# A minibinder for Mesorhizobium ADP-ribose pyrophosphatase

The target, ADP-ribose pyrophosphatase from Mesorhizobium (possibly one domain of it): MTQPESLASECQARLWCVALITDNQNRILLTRRGKGADAARWGLPSGSVGRMEPAVLAIVRVLHQTLGLLIWPHRIVAVSDEIDQVTDVSRFSVIYSATIVSGEPKIFDTMAMCEFGWFKRSALPTLLTAATIDAIESRNCILADAQSRTENGGQ

The starting binder, 76 residues long: NSEEEIIEAQRRARAIIREAKAKGIPKEELVKRVVEVIKALPKEKRPVRIVQIIHIYEEVFGEPGLDFKELKRLAQ

A model of the two together, with the target as the first chain:
Amino acid sequence: MTQPESLASECQARLWCVALITDNQNRILLTRRGKGADAARWGLPSGSVGRMEPAVLAIVRVLHQTLGLLIWPHRIVAVSDEIDQVTDVSRFSVIYSATIVSGEPKIFDTMAMCEFGWFKRSALPTLLTAATIDAIESRNCILADAQSRTENGGQ
Amino acid sequence: NSEEEIIEAQRRARAIIREAKAKGIPKEELVKRVVEVIKALPKEKRPVRIVQIIHIYEEVFGEPGLDFKELKRLAQ
């Protein structure tokens, strides 16, 4: 006799917030994890949303805590449903476009994050987090489609 | 505990701003009230709260109306 309902009730999705930050050269800010199963992967800056905390307010807090940046979140540009079977984790990520108000990226916890960089969309690292892939592919498709219509004028 | 403090501070700021819209409180008085919320935080956390307050204001009022540099100056 199995108890699949008991196992399902113990699984709990977490809400994460993610920032797609672009500079005036249209490069995006990525960070690389220092340890863990994804230590080689690059990803958009992110963190967990607190209980009863609006995600748009959480991302401002997260970017300041982890990178020392003060950002303006603009709008949701993507969502990502991440499942990591190695860690048995399931989470939803809300991805905001954002710009920097002040500060420059600084790493405070090298165990959690070992480096950061600004990357052109045409020269991204090959190993990216799922949320980063979802954000970049969704935004690129939307922007490319809009630009194609405008630039070609009918073709 | 820290999560409760984050939630309470955000709720207080939202309540102040929503009340100001509902009762037609002049912007100068609204600014004084949100400045007191900002001052309750250590200086290093104030910039984050200022951005959050401005975002809440725009959500509630549907338009810009608070300035980061002015709020930072008033909270010194």

The target site spans a loop (G50 to P54), a helix (V56, L57, V60, R61, H64, Q65) and strand residues (L70 to P73, V101). The binder meets it mainly through helix 3, with contributions from helices 1 and 4. Every structure and outcome here is computed, and none is measured in an assay. Each round starts from the best design so far and is compared with it.

## Helix 3 against the target's helix and strand

Round 1. What does V48→E, in binder helix 3, do?

Prediction: The effect is negative, and V48 stays. Valine packs against target V60 and H64. Glutamate hydrogen-bonds to H64 and lies against R61, but leaves V60. Despite new contacts from binder I6 and H55, the trade is unfavorable, perhaps because a charge replaces nonpolar packing.

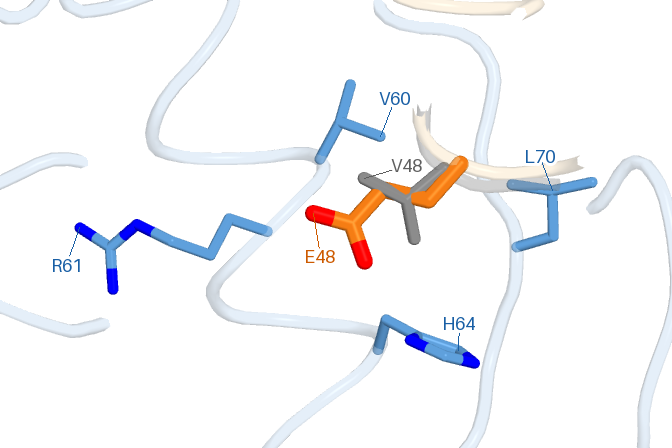
Binder V48→E beside target V60, R61, H64 and L70, with the old side chain gray, the new one orange and target residues blue. Each close-up shows one of several predicted models, with close polar atoms joined by dashes; some don't hold up in repeat predictions, and the text doesn't count them.

Round 2. One turn along the helix, how does Q52→R fare?

Prediction: The variant is less likely to bind, by the model, and is set aside. Glutamine hydrogen-bonds to the backbone of target L57 and packs on L57 and V60. Arginine keeps that bond and forms a salt bridge with target E53, but loses V60 and brings its positive charge near target R61. Binder Q10 also loses its hydrogen bond to E53. Repulsion and disturbed neighbors may outweigh the gains.

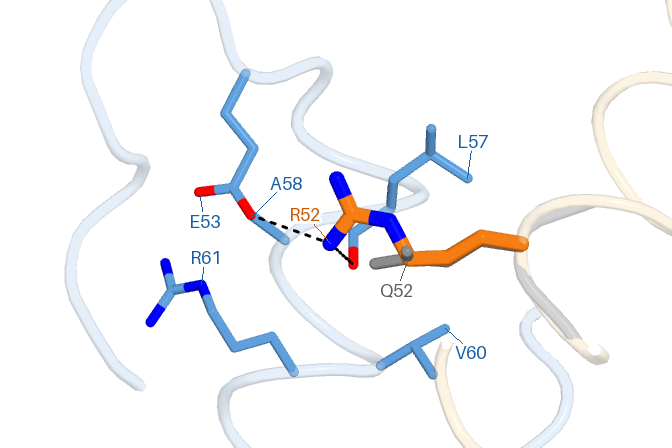
Binder Q52→R with target E53, L57, A58, V60 and R61.

Round 3. What about a hydrophobic residue there, Q52→L?

Prediction: This substitution is predicted to diminish binding sharply, so Q52 remains. The binder has no reliable placement, leaving no new contacts to read. Leucine's side chain cannot hydrogen-bond to the target L57 backbone as glutamine and arginine do, which may explain why it fares worst of the three.

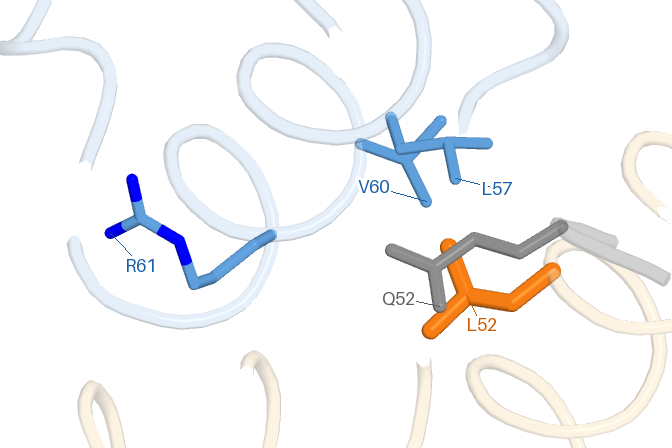
Binder Q52→L with target L57, V60 and R61.

Round 4. What follows from P47→G, near the start of helix 3?

Prediction: The effect is positive, and G47 enters the best design so far. Proline rests on target L70, which glycine only grazes. Elsewhere, binder I6 reaches target R61, the backbone of binder E44 hydrogen-bonds to target H64, and binder F68 meets target V101. Removing the rigid ring may let the binder settle differently, although the I6 and F68 contacts also appear in less favorable variants.

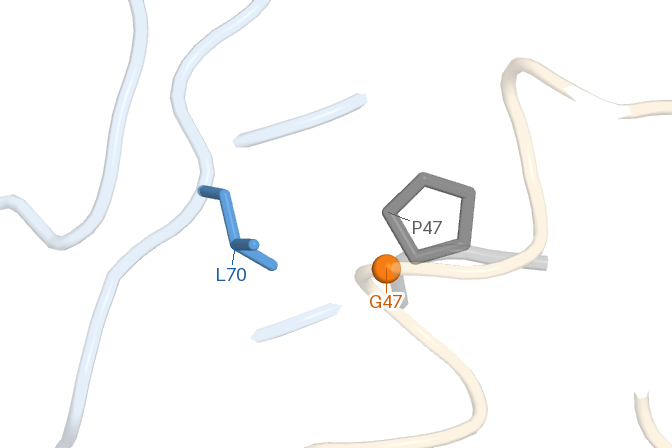
Binder P47→G next to target L70.

Round 5. With G47 in place, how does Q52→L turn out?

Prediction: Again the effect is strongly negative, and glutamine is kept. Its backbone hydrogen bond and its packing on target L57 and V60 give way to a complex the model cannot place with confidence. The repeat supports the need for a hydrogen-bonding side chain here.

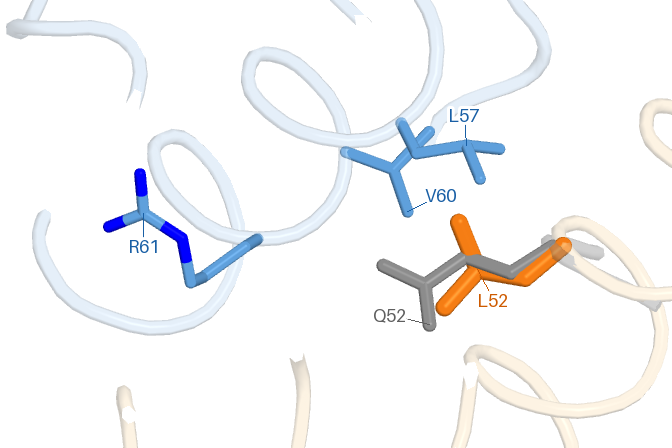
Binder Q52→L, in the G47 design, with target L57, V60 and R61.

## Helix 1 and the edges of the site

Round 6. What is the combined effect of I6→Q/P26→S/F61→Y, in binder helix 1, a loop and helix 3?

Prediction: Together they are predicted to boost binding, and all three carry forward. Binder position 6 packs on target R61 before and after, while positions 26 and 61 make no lasting target contact. Polar glutamine may suit a charged neighbor, but the contacts do not explain the gain, and no single substitution can take the credit.

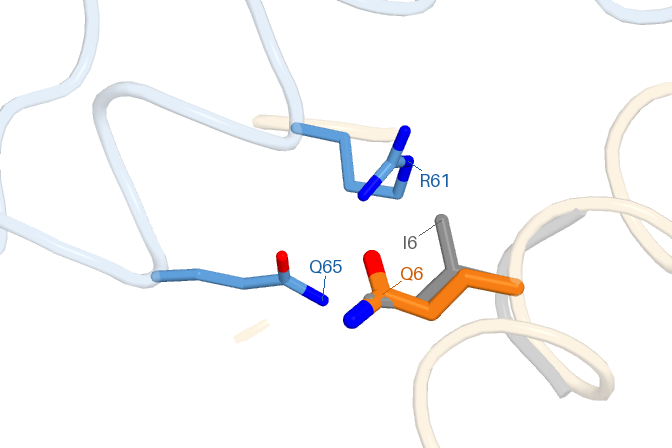
Binder I6→Q with target R61 and Q65.

Round 7. How does the smaller, more polar side chain of I54→T do in helix 3?

Prediction: The effect is about neutral, and I54 stays. Both side chains pack on target W72, and the variant adds contacts from binder V48 to target L70 and from binder F68 to W72. Threonine shares isoleucine's branched shape, which may be enough here.

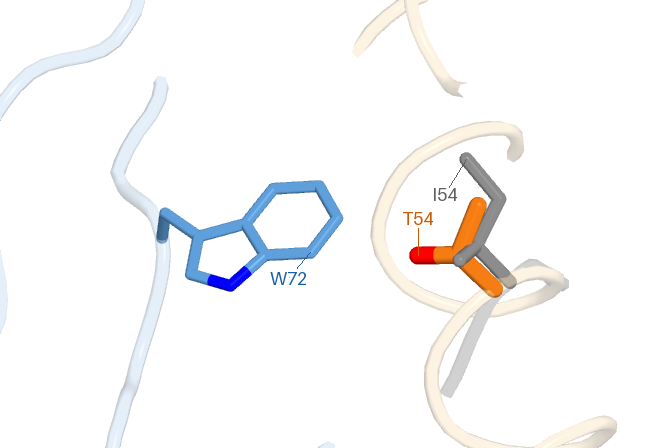
Binder I54→T against target W72.

Round 8. What happens with Q10→K in helix 1?

Prediction: By the model, this binder is much less likely to bind, so Q10 is retained. Glutamine hydrogen-bonds to target E53 and packs on E53 and L57. Lysine makes a salt bridge with E53 but gives up the packing, while binder E3 and Q6 both lose target R61. The new charge pair seems to come at the cost of how helix 1 sits.

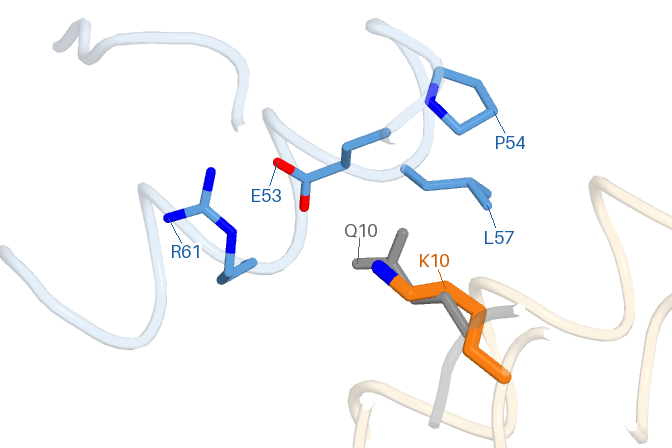
Binder Q10→K with target E53, P54, L57 and R61.

Round 9. Near the start of helix 1, what does E3→W bring?

Prediction: Its effect is negative, and it is dropped. Glutamate packs on target R61 and forms a salt bridge with it. Tryptophan lies against R61 and target G50 but cannot pair charges. Either the missing bridge or the added bulk could be responsible.

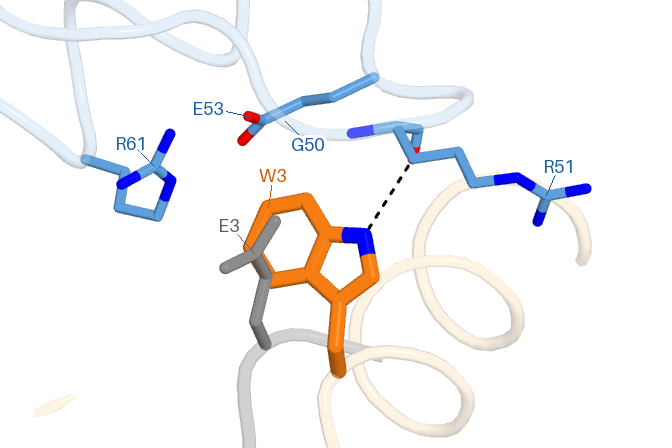
Binder E3→W with target G50, R51, E53 and R61, the old binder overlaid on the new pose.

Round 10. And E3→A at the same position?

Prediction: Binding is expected to be essentially unchanged, and E3 stays. Alanine loses the salt bridge and only brushes target R61 and Q65. The bridge therefore looks dispensable, which points to bulk as tryptophan's likelier problem.

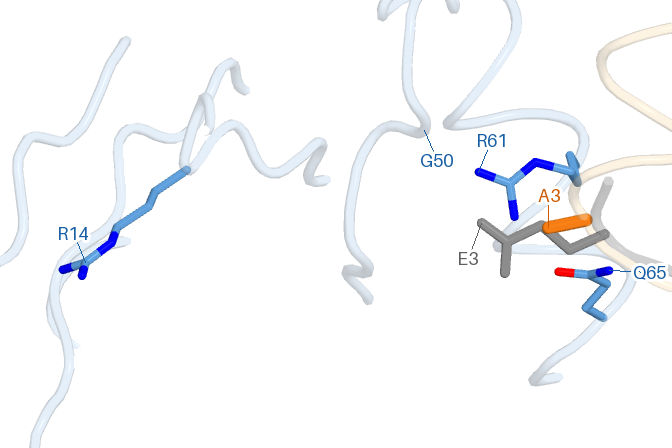
Binder E3→A with target R14, G50, R61 and Q65.

Round 11. How does E3→Y/I7→R/I56→L, spanning helices 1 and 3, compare?

Prediction: The set is predicted to diminish binding greatly, and none of it is kept. Binder position 3 exchanges its salt bridge with target R61 for a hydrogen bond to the target R51 backbone. Position 7 moves from target E53 to M52, while position 56 stays on target L57. Binder Q6 loses R61, Q10 loses its hydrogen bond to E53, and Q52 loses target V60. A large ring at position 3 may again be unhelpful, but the three effects cannot be separated.

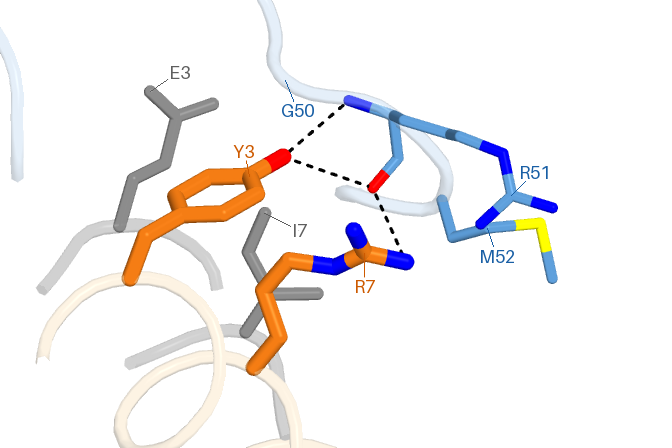
Binder E3→Y and I7→R with target G50, R51 and M52, the old binder overlaid on the new pose.

## Across the face of helices 3 and 1

Round 12. What does H55→G do in helix 3?

Prediction: The effect is strongly negative, so H55 remains. Histidine packs on target W72 and P73 and hydrogen-bonds to the P73 backbone. With glycine, no dependable pose emerges. Glycine removes the whole side chain and also tends to destabilize helices, and either could matter.

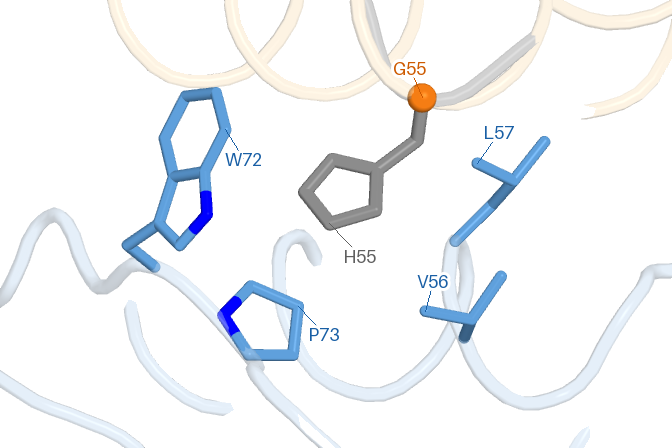
Binder H55→G with target V56, L57, W72 and P73, the variant overlaid on the earlier design's pose.

Round 13. How does a negative charge, Q10→E, fare in helix 1?

Prediction: The variant is far less likely to bind, by the model, and is discarded. Glutamate still packs on target L57 but loses glutamine's contacts with target E53, plausibly because two carboxylates repel. As with lysine, binder E3 and Q6 come away from target R61. Both results suggest that a neutral amide suits this position better than either charge.

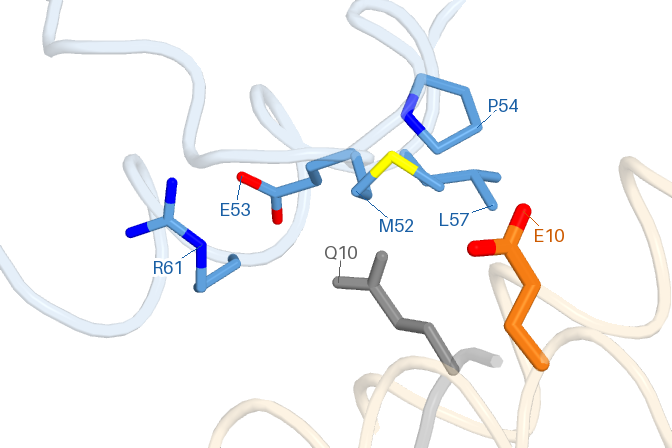
Binder Q10→E with target M52, E53, P54, L57 and R61.

Round 14. What comes of R11→Q/K45→L/V51→E, in helices 1 and 3?

Prediction: The combined effect is strongly negative, and all three are rejected. Beforehand, binder R11 hydrogen-bonds to the target R51 backbone, K45 skims target H64, and V51 nestles among target V60, L70 and W72. Afterward, the binder's position is uncertain. A charge in that hydrophobic patch is a plausible cause, though V51→E is not tested alone.

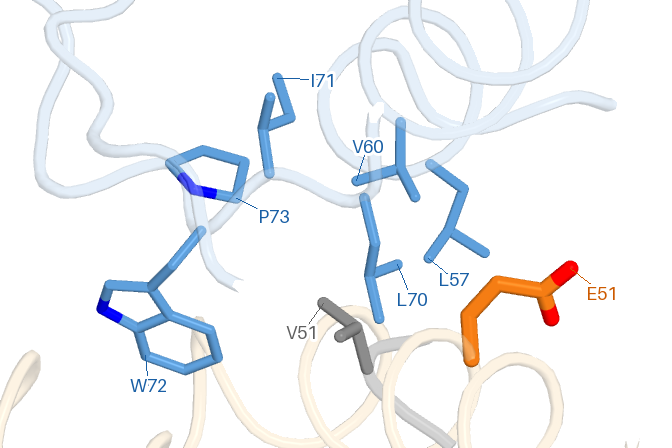
Binder V51→E with target L57, V60, L70, I71, W72 and P73.

Round 15. What about Q6→M/I7→V/V48→K, on the same two helices?

Prediction: These substitutions are predicted to diminish binding severely and are not adopted. Binder Q6 starts against target R61, I7 against E53, and V48 against V60 and H64, but the variant has no trustworthy pose. Lysine would put a charge near nonpolar V60 and positive R61. That fits the result for V48→E, although the other two substitutions may contribute.

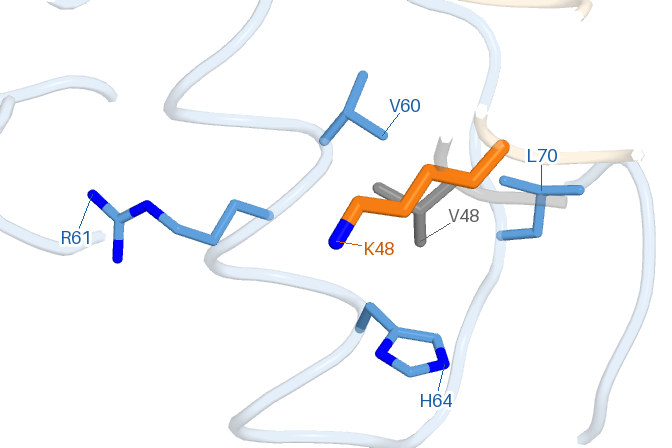
Binder V48→K with target V60, R61, H64 and L70.

Round 16. What is the effect of H55→L in helix 3?

Prediction: It is positive, and L55 is kept. Leucine gives up histidine's contact with target W72 and its hydrogen bond to the P73 backbone, and packs on target L57 and P73. Taken with the glycine result, this suggests that the position needs a space-filling, helix-friendly side chain more than a hydrogen bond.

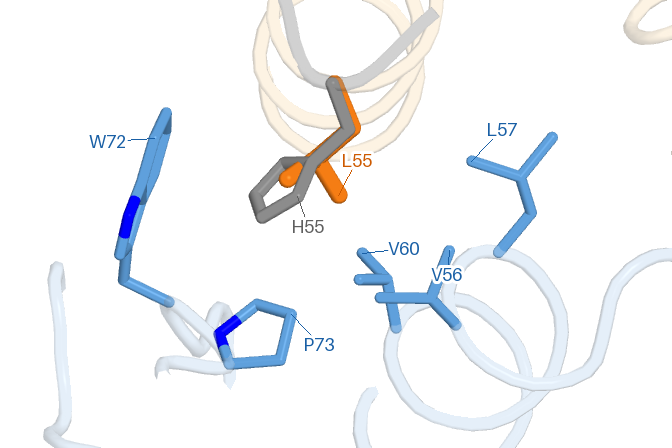
Binder H55→L with target V56, L57, V60, W72 and P73.

## The whole interface

The best design overall carries I6→Q/P26→S/P47→G/H55→L/F61→Y. By the model, it is far more likely to bind than the starting design, and its interface is predicted with confidence.

Its sequence: NSEEEQIEAQRRARAIIREAKAKGISKEELVKRVVEVIKALPKEKRGVRIVQIILIYEEVYGEPGLDFKELKRLAQ

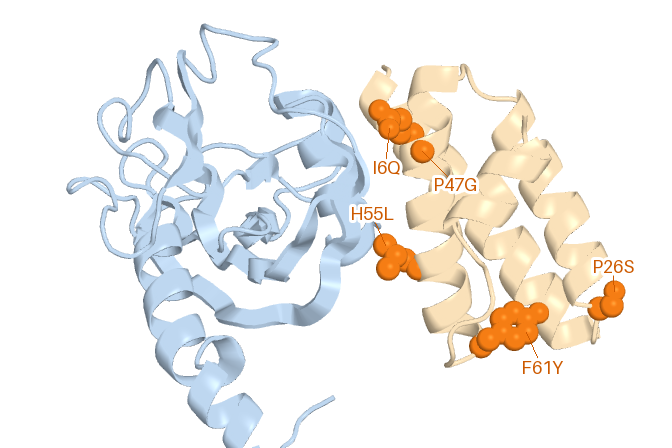
The final complex, with the target pale blue, the binder pale orange and side chains that differ from the start as orange spheres.

The predictions favor a nonpolar face on binder helix 3: V48, V51, I54, L55 and I56, joined by F68 from helix 4, covering target L57, V60, H64, L70, W72 and P73. Binder position 55 does best with leucine among the residues tried, position 54 tolerates threonine, and position 47 favors glycine over proline.

They also favor neutral glutamines at two binder positions, Q52 for the target L57 backbone and Q10 for target E53. Binder E3 and Q6 lie against target R61, although the E3 salt bridge appears optional.

The predictions disfavor charge at binder positions 10, 48 and 52, leucine at 52, glycine at 55 and a bulky ring at 3. Charge at 51 is suspect, on evidence from a combined change only. Neither of the new salt bridges to target E53, from binder position 10 or 52, improves predicted binding.